Side-chain changes in a nanobody against a single-stranded DNA-binding protein

The target is single-stranded DNA-binding protein from Bacillota: MENNHVELKGTLTRNIEVSKSQKGNSFTKFTLKCLRDDQGTRFDYVGCIAFSEIAEELEKVGTSNTKFKIIGNLQTSSYKKDDQKIYSMNVVVESFELSNE

The starting nanobody, numbered sequentially like the target: EVQLVESGGGLVQPGGSLRLSCAASGFTFSRYAMSWVRQAPGKGLEWIGRIDNDGRTDYNPSLKSLVTISRDNSKNTLYLQMNSLRAEDTATYYCARVLAIYSDGGNYHVLLGYWGQGTTVTVSS

Here is the predicted structure of the unmutated complex.
């Protein structure tokens, strides 16, 4: 995405689990623990989602503490709860690789 | 729309050299890892190597001495330099965008998307 581009390095907080949509398409939501500073003292926990063959490939290698480089884009979603609009934001994965540091 | 177009194939004699090009459009080329793959007649796909967005390369060990992958981000172009070509290097050569890559202790696992149409290289006397 030219106007919406994210590159992250981080570690999985849990094993990847792939789900199926009602149409039978694979997807997975996961959290990437990203280092915020060079001294290893602050972290951001970034929500990510992957679809289809990328999600299936992630499941083959994605265990807790696995380190990835993720290329993706930010997308939002919303739903209503008790007359309030609740927003969420995730990195949609376009590609990944194992990061060995 | 992502598009990749290979060129530079043709007939070359054994021992010769050839440089293939892959012109990219419809995406910000410099942000993505790219790969070359080939398919000899009647054979499966063979991964040649990749170059990441920072210019780092990894190669199929069996081809490492024969090939060099490079990129020119200012021209949105990926290159494959092949040297000391043999008849067994006769194949259709494809470029693709890397969707996933990892190693499991000796083999590379690569998921590719957005394939080009390929360019054919024939190595023959």
């Amino acid at each position: 995405m030219e106007n919406n581009h994210v590159e992250l390095k981080g570690t999985l907080t849990r094993n990847i689990e792939v789900s199926k949509s009602q149409k039978g398409n694979s997807f997975t939501k996961f959290t990437l623990k990203c280092l915020r500073d060079d001294q290893g003292t602050r972290f951001d926990y970034v929500g990510c989602i992957a679809f289809s063959e990328i999600a299936e490939e992630l499941e083959k290698v994605g265990t807790s503490n696995t380190k990835f480089k993720i290329i993706g884009n930010l997308q939002t979603s919303s739903y209503k709860k008790d007359d309030q609009k609740i927003y969420s934001m995730n990195v949609v994965v376009e590609s990944f690789e194992l990061s060995n540091e | 729309e992502v598009q990749l177009v290979e060129s530079g194939g043709g007939l070359v004699q054994p021992g010769g050299s050839l440089r293939l090009s892959c012109a990219a459009s419809g995406f910000t080329f410099s942000r993505y890892a790219m790969s070359w793959v080939r398919q000899a007649p009647g054979k499966g796909l063979e991964w040649i190597g990749r170059i990441d967005n920072d210019g780092r390369t990894d190669y199929n060990p069996s081809l490492k001495s024969l090939v060099t992958i490079s990129r020119d981000n200012s021209k949105n172009t990926l290159y494959l330099q092949m040297n000391s070509l043999r008849a067994e290097d006769t194949a259709t050569y494809y470029c693709a965008r890397v969707l996933a890559i990892y190693s499991d202790g000796g083999n590379y696992h690569v998921l590719l998307g957005y394939w080009g149409q390929g360019t054919t290289v024939t190595v023959s006397s």

All structures and binding outcomes here are computed, not measured.

The first mutant is p.Arg31Glu, in CDR1. The binder's Arg31 hydrogen-bonds to the backbone of target Met1 and Glu2 and rests against His5. Predicted affinity falls sharply, and no reliable pose emerges. A carboxylate probably cannot replace those hydrogen bonds, and Glu2 may repel it.

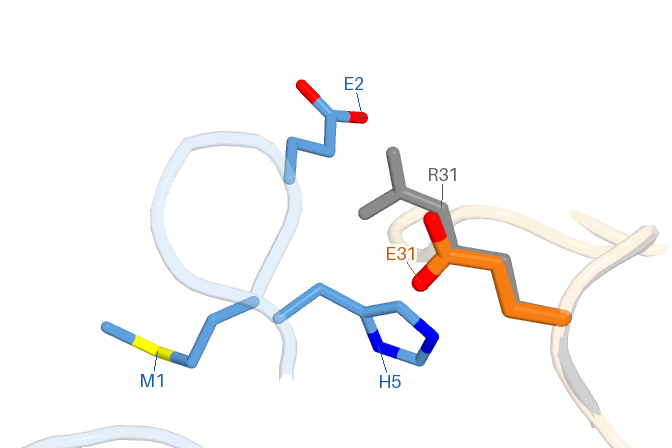
Mutation p.Arg31Glu is overlaid on the earlier pose, with the old side chain gray, the new orange, and target Met1, Glu2 and His5 blue. Each close-up shows one of several predicted models, with close polar atoms joined by dashes; some don't hold up in repeat predictions, and the text doesn't count them.

Next, p.Arg31Gly removes the same side chain, while p.Arg50Gly removes a CDR2 salt bridge to target Glu97. Predicted binding is greatly reduced. The binder's placement is uncertain, and either loss could be responsible.

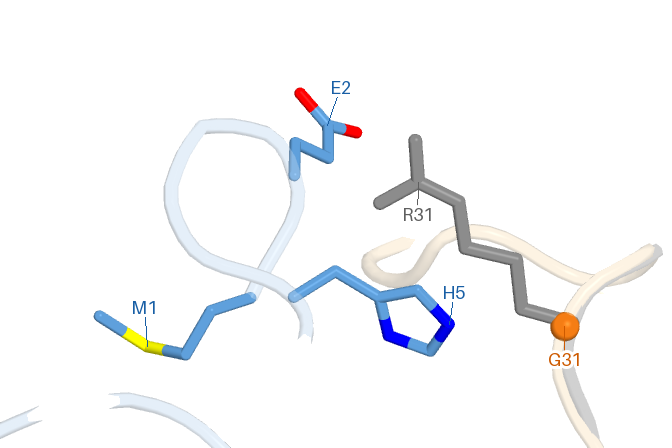
Mutation p.Arg31Gly is overlaid on the earlier pose beside target Met1, Glu2 and His5.

Another pair joins p.Arg31Ala to p.Ala100Trp in CDR3, where alanine lies against target Phe96. This mutant is predicted to bind far more weakly. With no dependable pose, lost arginine contacts and crowding by tryptophan both remain plausible causes.

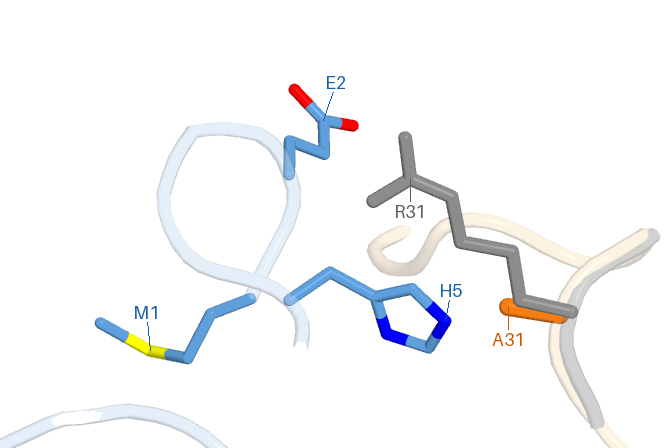
Mutation p.Arg31Ala is overlaid on the earlier pose near target Met1, Glu2 and His5.

Mutation p.Arg31Tyr puts an aromatic ring where arginine meets the target's N-terminus. Predicted affinity is much higher, and this mutant becomes the incumbent, the best design so far and the base for further mutations. Tyr31 keeps the hydrogen bond to the target's Glu2 backbone and packs against Glu2 and His5, while binder Arg56 gains a salt bridge to target Glu97. The site seems to reward ring packing over positive charge.

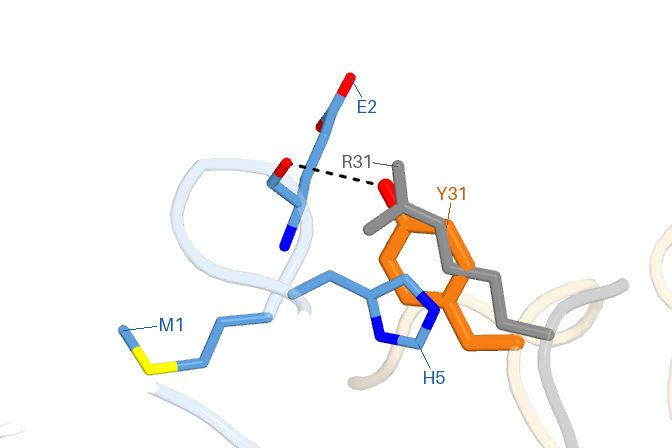
Mutation p.Arg31Tyr is shown with target Met1, Glu2 and His5.

In CDR3, p.Val98Tyr enlarges a valine that only grazes target Ser95. The mutant underperforms the incumbent in silico. Tyr98 hydrogen-bonds to target Glu97, and binder Asp52 pairs with target Lys69, but the Arg56 salt bridge disappears. The new contacts may not repay the cost of accommodating a large ring.

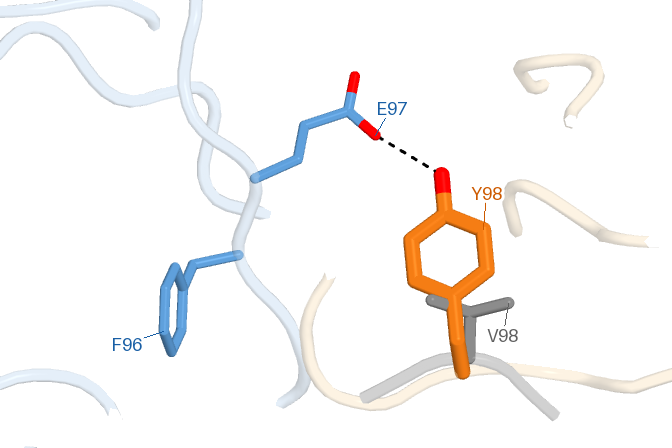
Mutation p.Val98Tyr appears beside target Phe96 and Glu97.

The same valine shrinks in p.Val98Ser, combined with p.Arg50Tyr at the arginine that pairs with target Glu97. Predicted affinity is lower. Tyr50 hardly reaches Glu97, and Ser98 stays marginal. Losing the charge pair is a likely cause, despite new salt bridges from binder Asp52 and Asp54 to target Lys69, but the two mutations cannot be separated.

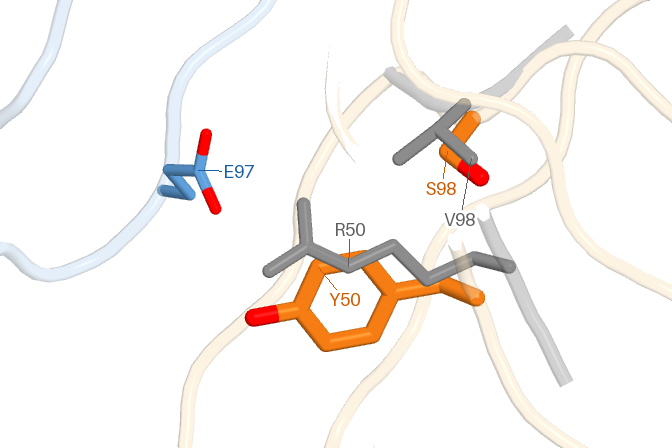
Mutations p.Arg50Tyr and p.Val98Ser are shown with target Glu97.

Mutation p.Tyr102Met replaces a CDR3 ring that hydrogen-bonds to target Glu57 and lies against Glu57, Val61 and Leu98. Predicted affinity falls steeply, and no trustworthy pose is found. Flexible methionine may fill this largely hydrophobic patch less well than a more rigid side chain.

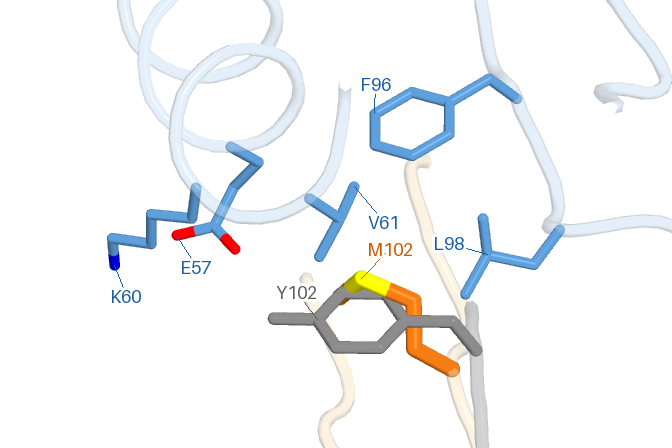
Mutation p.Tyr102Met is drawn with target Glu57, Lys60, Val61, Phe96 and Leu98.

Next door, p.Ile101Phe alters a residue that touches target Glu97 and makes backbone-to-backbone hydrogen bonds with Phe96 and Leu98. Predicted binding is improved, making this the incumbent. Phe101 keeps those contacts. Binder Asp52 and Asp54 gain salt bridges to target Lys69, while Tyr31 lets go of target Glu2. The ring may help by shifting how the binder sits, since its own contacts do not explain the gain.

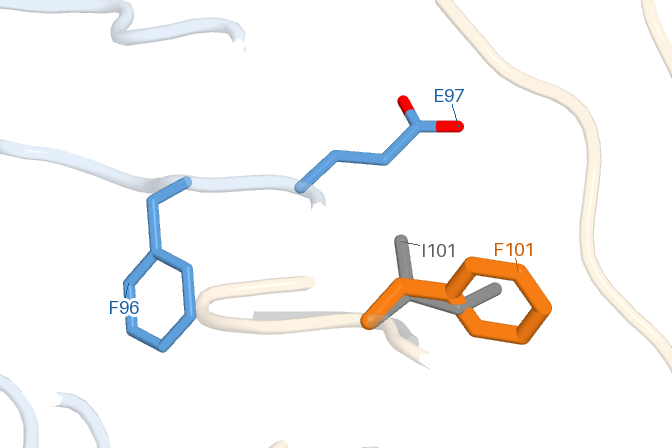
Mutation p.Ile101Phe appears with target Phe96 and Glu97.

In CDR1, p.Ala33Ser adds a hydroxyl to a residue with no lasting target contact. Predicted binding is essentially unchanged, so alanine stays. Ser33 hydrogen-bonds to target Glu97, but that bond may merely replace one made with water.

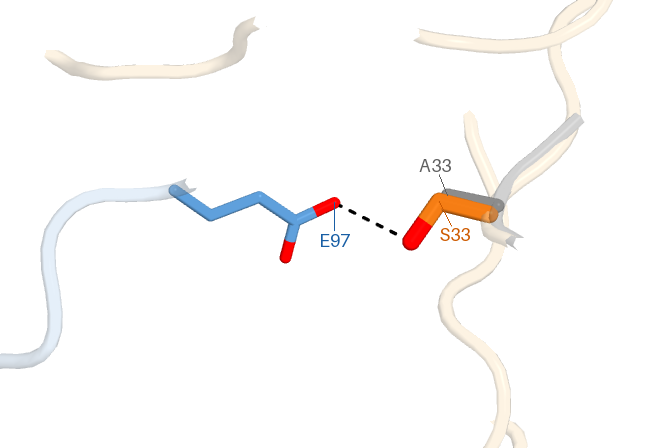
Mutation p.Ala33Ser is shown beside target Glu97.

The next mutant combines p.Ala33Ser with p.Ser103Arg, at a CDR3 position that also lacks a steady partner. It performs about as well as the incumbent in silico, and neither mutation is kept. Ser33 again bonds to target Glu97, while Arg103 only brushes target Asn100, apparently adding little.

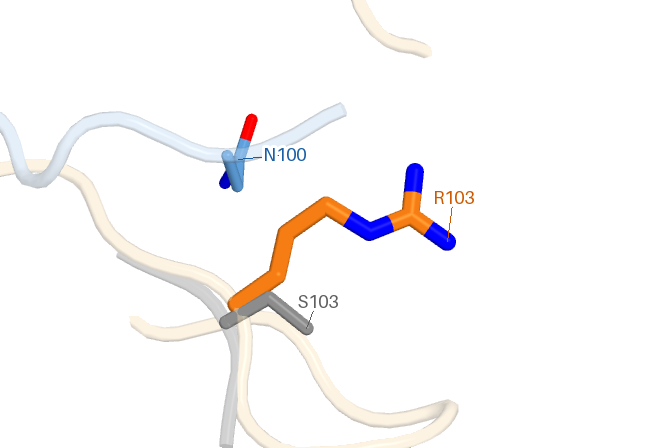
Mutation p.Ser103Arg is shown beside target Asn100.

Now p.Ser103Arg accompanies p.Asp104Ile, and neither original residue contacts the target consistently. This mutant is predicted to bind more tightly, and both mutations enter the incumbent. Arg103 and Ile104 merely skim target Leu98 and Val61, respectively, and binder Asp52 loses its salt bridge, so the contacts explain little. Removing a negative charge near an acidic target surface may help, although p.Asp104Ile is not tested alone.

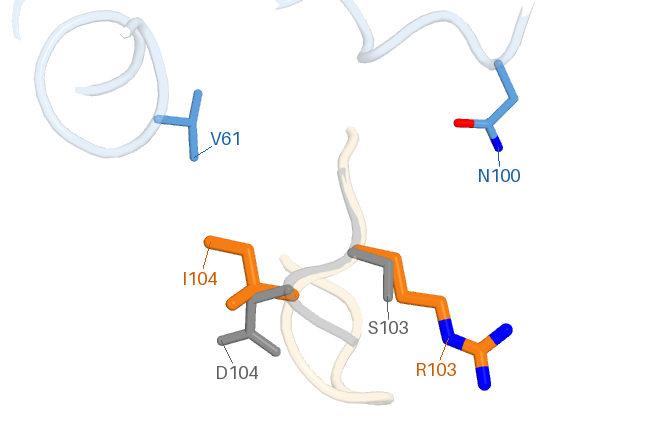
Mutations p.Ser103Arg and p.Asp104Ile appear with target Val61 and Asn100.

Mutation p.Asn53Tyr, at a CDR2 residue that hydrogen-bonds to target Glu7 and Lys69, comes with p.Tyr102Gln, at the ring now touching target Glu57, Val61, Phe96 and Leu98. Predicted affinity is far lower. Tyr53 packs against both of asparagine's partners but hydrogen-bonds only to Glu7, and binder Asp54 loses its salt bridge. Gln102 retains only Val61 and Leu98. Disrupted bonding around Lys69 and a polar amide on a hydrophobic patch could each contribute.

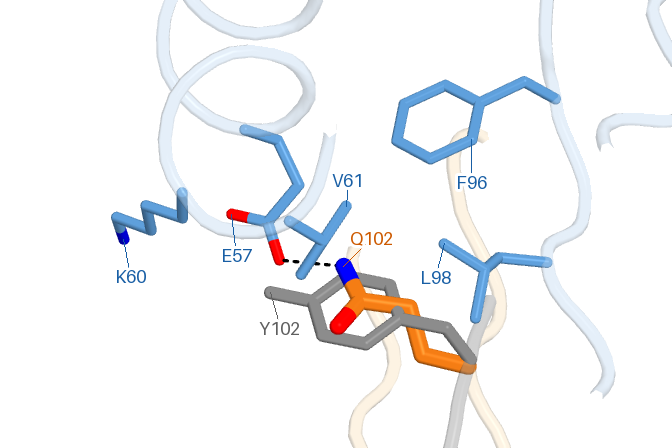
Mutation p.Tyr102Gln is drawn with target Glu57, Lys60, Val61, Phe96 and Leu98.

Further along CDR3, p.Leu111Ile reshapes a side chain resting on Glu53, Ile54 and Glu57 of a target helix. Predicted binding is reduced. Ile111 misses Ile54, as binder Leu99 now does, and binder Ala100 and Tyr102 stop packing against Glu57. Branching closer to the backbone seems to disturb the loop's fit along the helix.

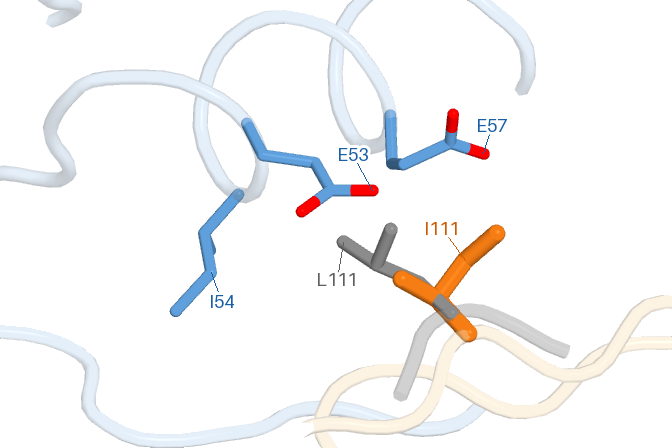
Mutation p.Leu111Ile appears with target Glu53, Ile54 and Glu57.

Back in CDR1, p.Tyr32Ile replaces a residue that hydrogen-bonds to target Glu94 and the Met1 backbone while packing against Ile71 and Glu94. Predicted affinity falls. Ile32 makes only glancing contact with Ile71 and Glu94, presumably because it lacks tyrosine's reach and hydroxyl.

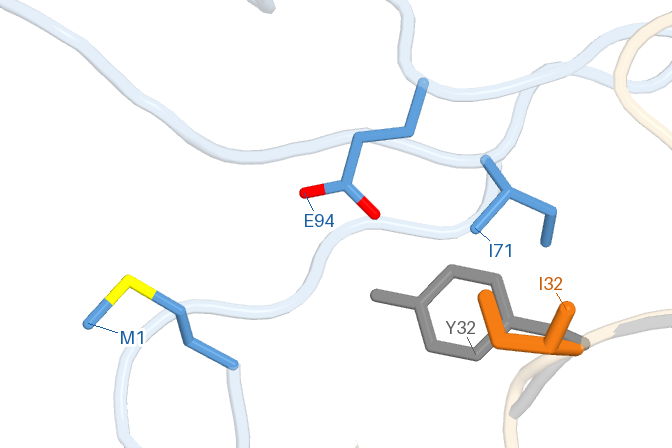
Mutation p.Tyr32Ile is shown with target Met1, Ile71 and Glu94.

Mutation p.Thr28Asn changes a CDR1 residue that scarcely meets target Glu2, and its partner p.Asp52Tyr removes a CDR2 negative charge close to target Glu97. The pair underperforms in silico by a wide margin. Asn28 remains peripheral. Tyr52 hydrogen-bonds to Glu97, but binder Asn53 and Asp54 lose their bonds to target Lys69. That disruption may outweigh any relief of repulsion, though neither mutation is isolated.

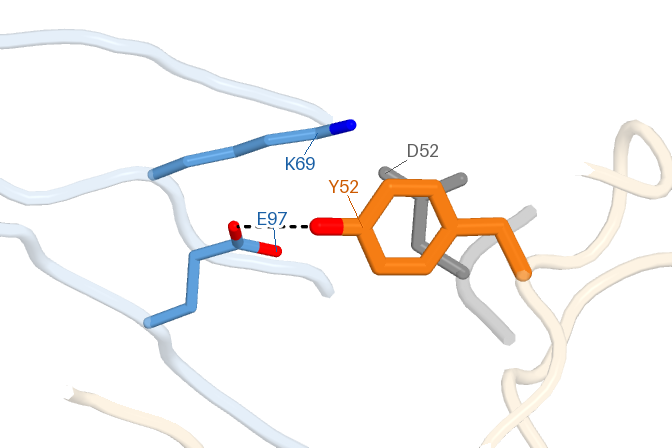
Mutation p.Asp52Tyr appears with target Lys69 and Glu97.

Mutation p.Tyr102Ile puts a branched hydrocarbon in place of the ring that bonds to target Glu57 and covers Val61, Phe96 and Leu98. Predicted affinity is about the same, and the incumbent stands. Ile102 keeps the hydrophobic contacts, while binder His109 picks up a hydrogen bond to Glu57. Tyrosine's hydroxyl thus appears dispensable when the packing survives and another residue can serve Glu57.

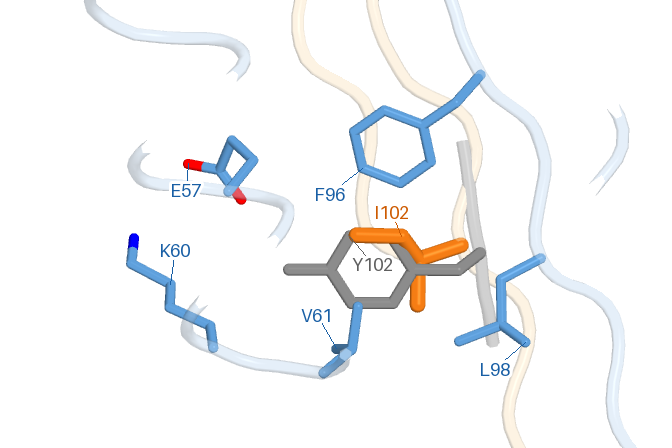
Mutation p.Tyr102Ile is drawn with target Glu57, Lys60, Val61, Phe96 and Leu98.

The best design of the series carries p.Arg31Tyr, p.Ile101Phe, p.Ser103Arg and p.Asp104Ile. Its interface is modelled with confidence, and it is predicted to bind far more tightly than the start. Its sequence is: EVQLVESGGGLVQPGGSLRLSCAASGFTFSYYAMSWVRQAPGKGLEWIGRIDNDGRTDYNPSLKSLVTISRDNSKNTLYLQMNSLRAEDTATYYCARVLAFYRIGGNYHVLLGYWGQGTTVTVSS

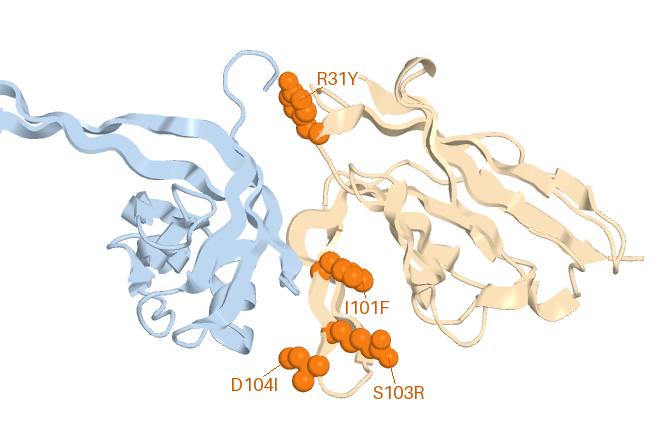
The whole final complex shows the target in pale blue and the binder in pale orange, with side chains that differ from the start as orange spheres.

Against this target, the predictions favor a CDR3 whose backbone, at Leu99 and Phe101, pairs with the target strand at Phe96 and Leu98. Around that pairing they prefer phenylalanine to isoleucine at binder position 101, tyrosine or isoleucine at 102 on the hydrophobic patch, and leucine at 111 against the helix. Arg103 and Ile104 are favored together at the rim. In CDR1, the preferred residues are tyrosine at 31, against target His5, and tyrosine at 32, reaching target Ile71 and Glu94. CDR2 appears best kept polar, with Arg50 facing target Glu97 and Asn53 and Asp54 facing target Lys69, although that evidence comes from double mutants.

The predictions disfavor glutamate at binder position 31, isoleucine at 32 or 111, tyrosine at 98 and methionine at 102. Less directly, they argue against very small residues at 31, glutamine at 102, and bulky rings at 50, 52, 53 or 100. An added hydrogen bond to target Glu97 is not enough by itself to raise predicted affinity.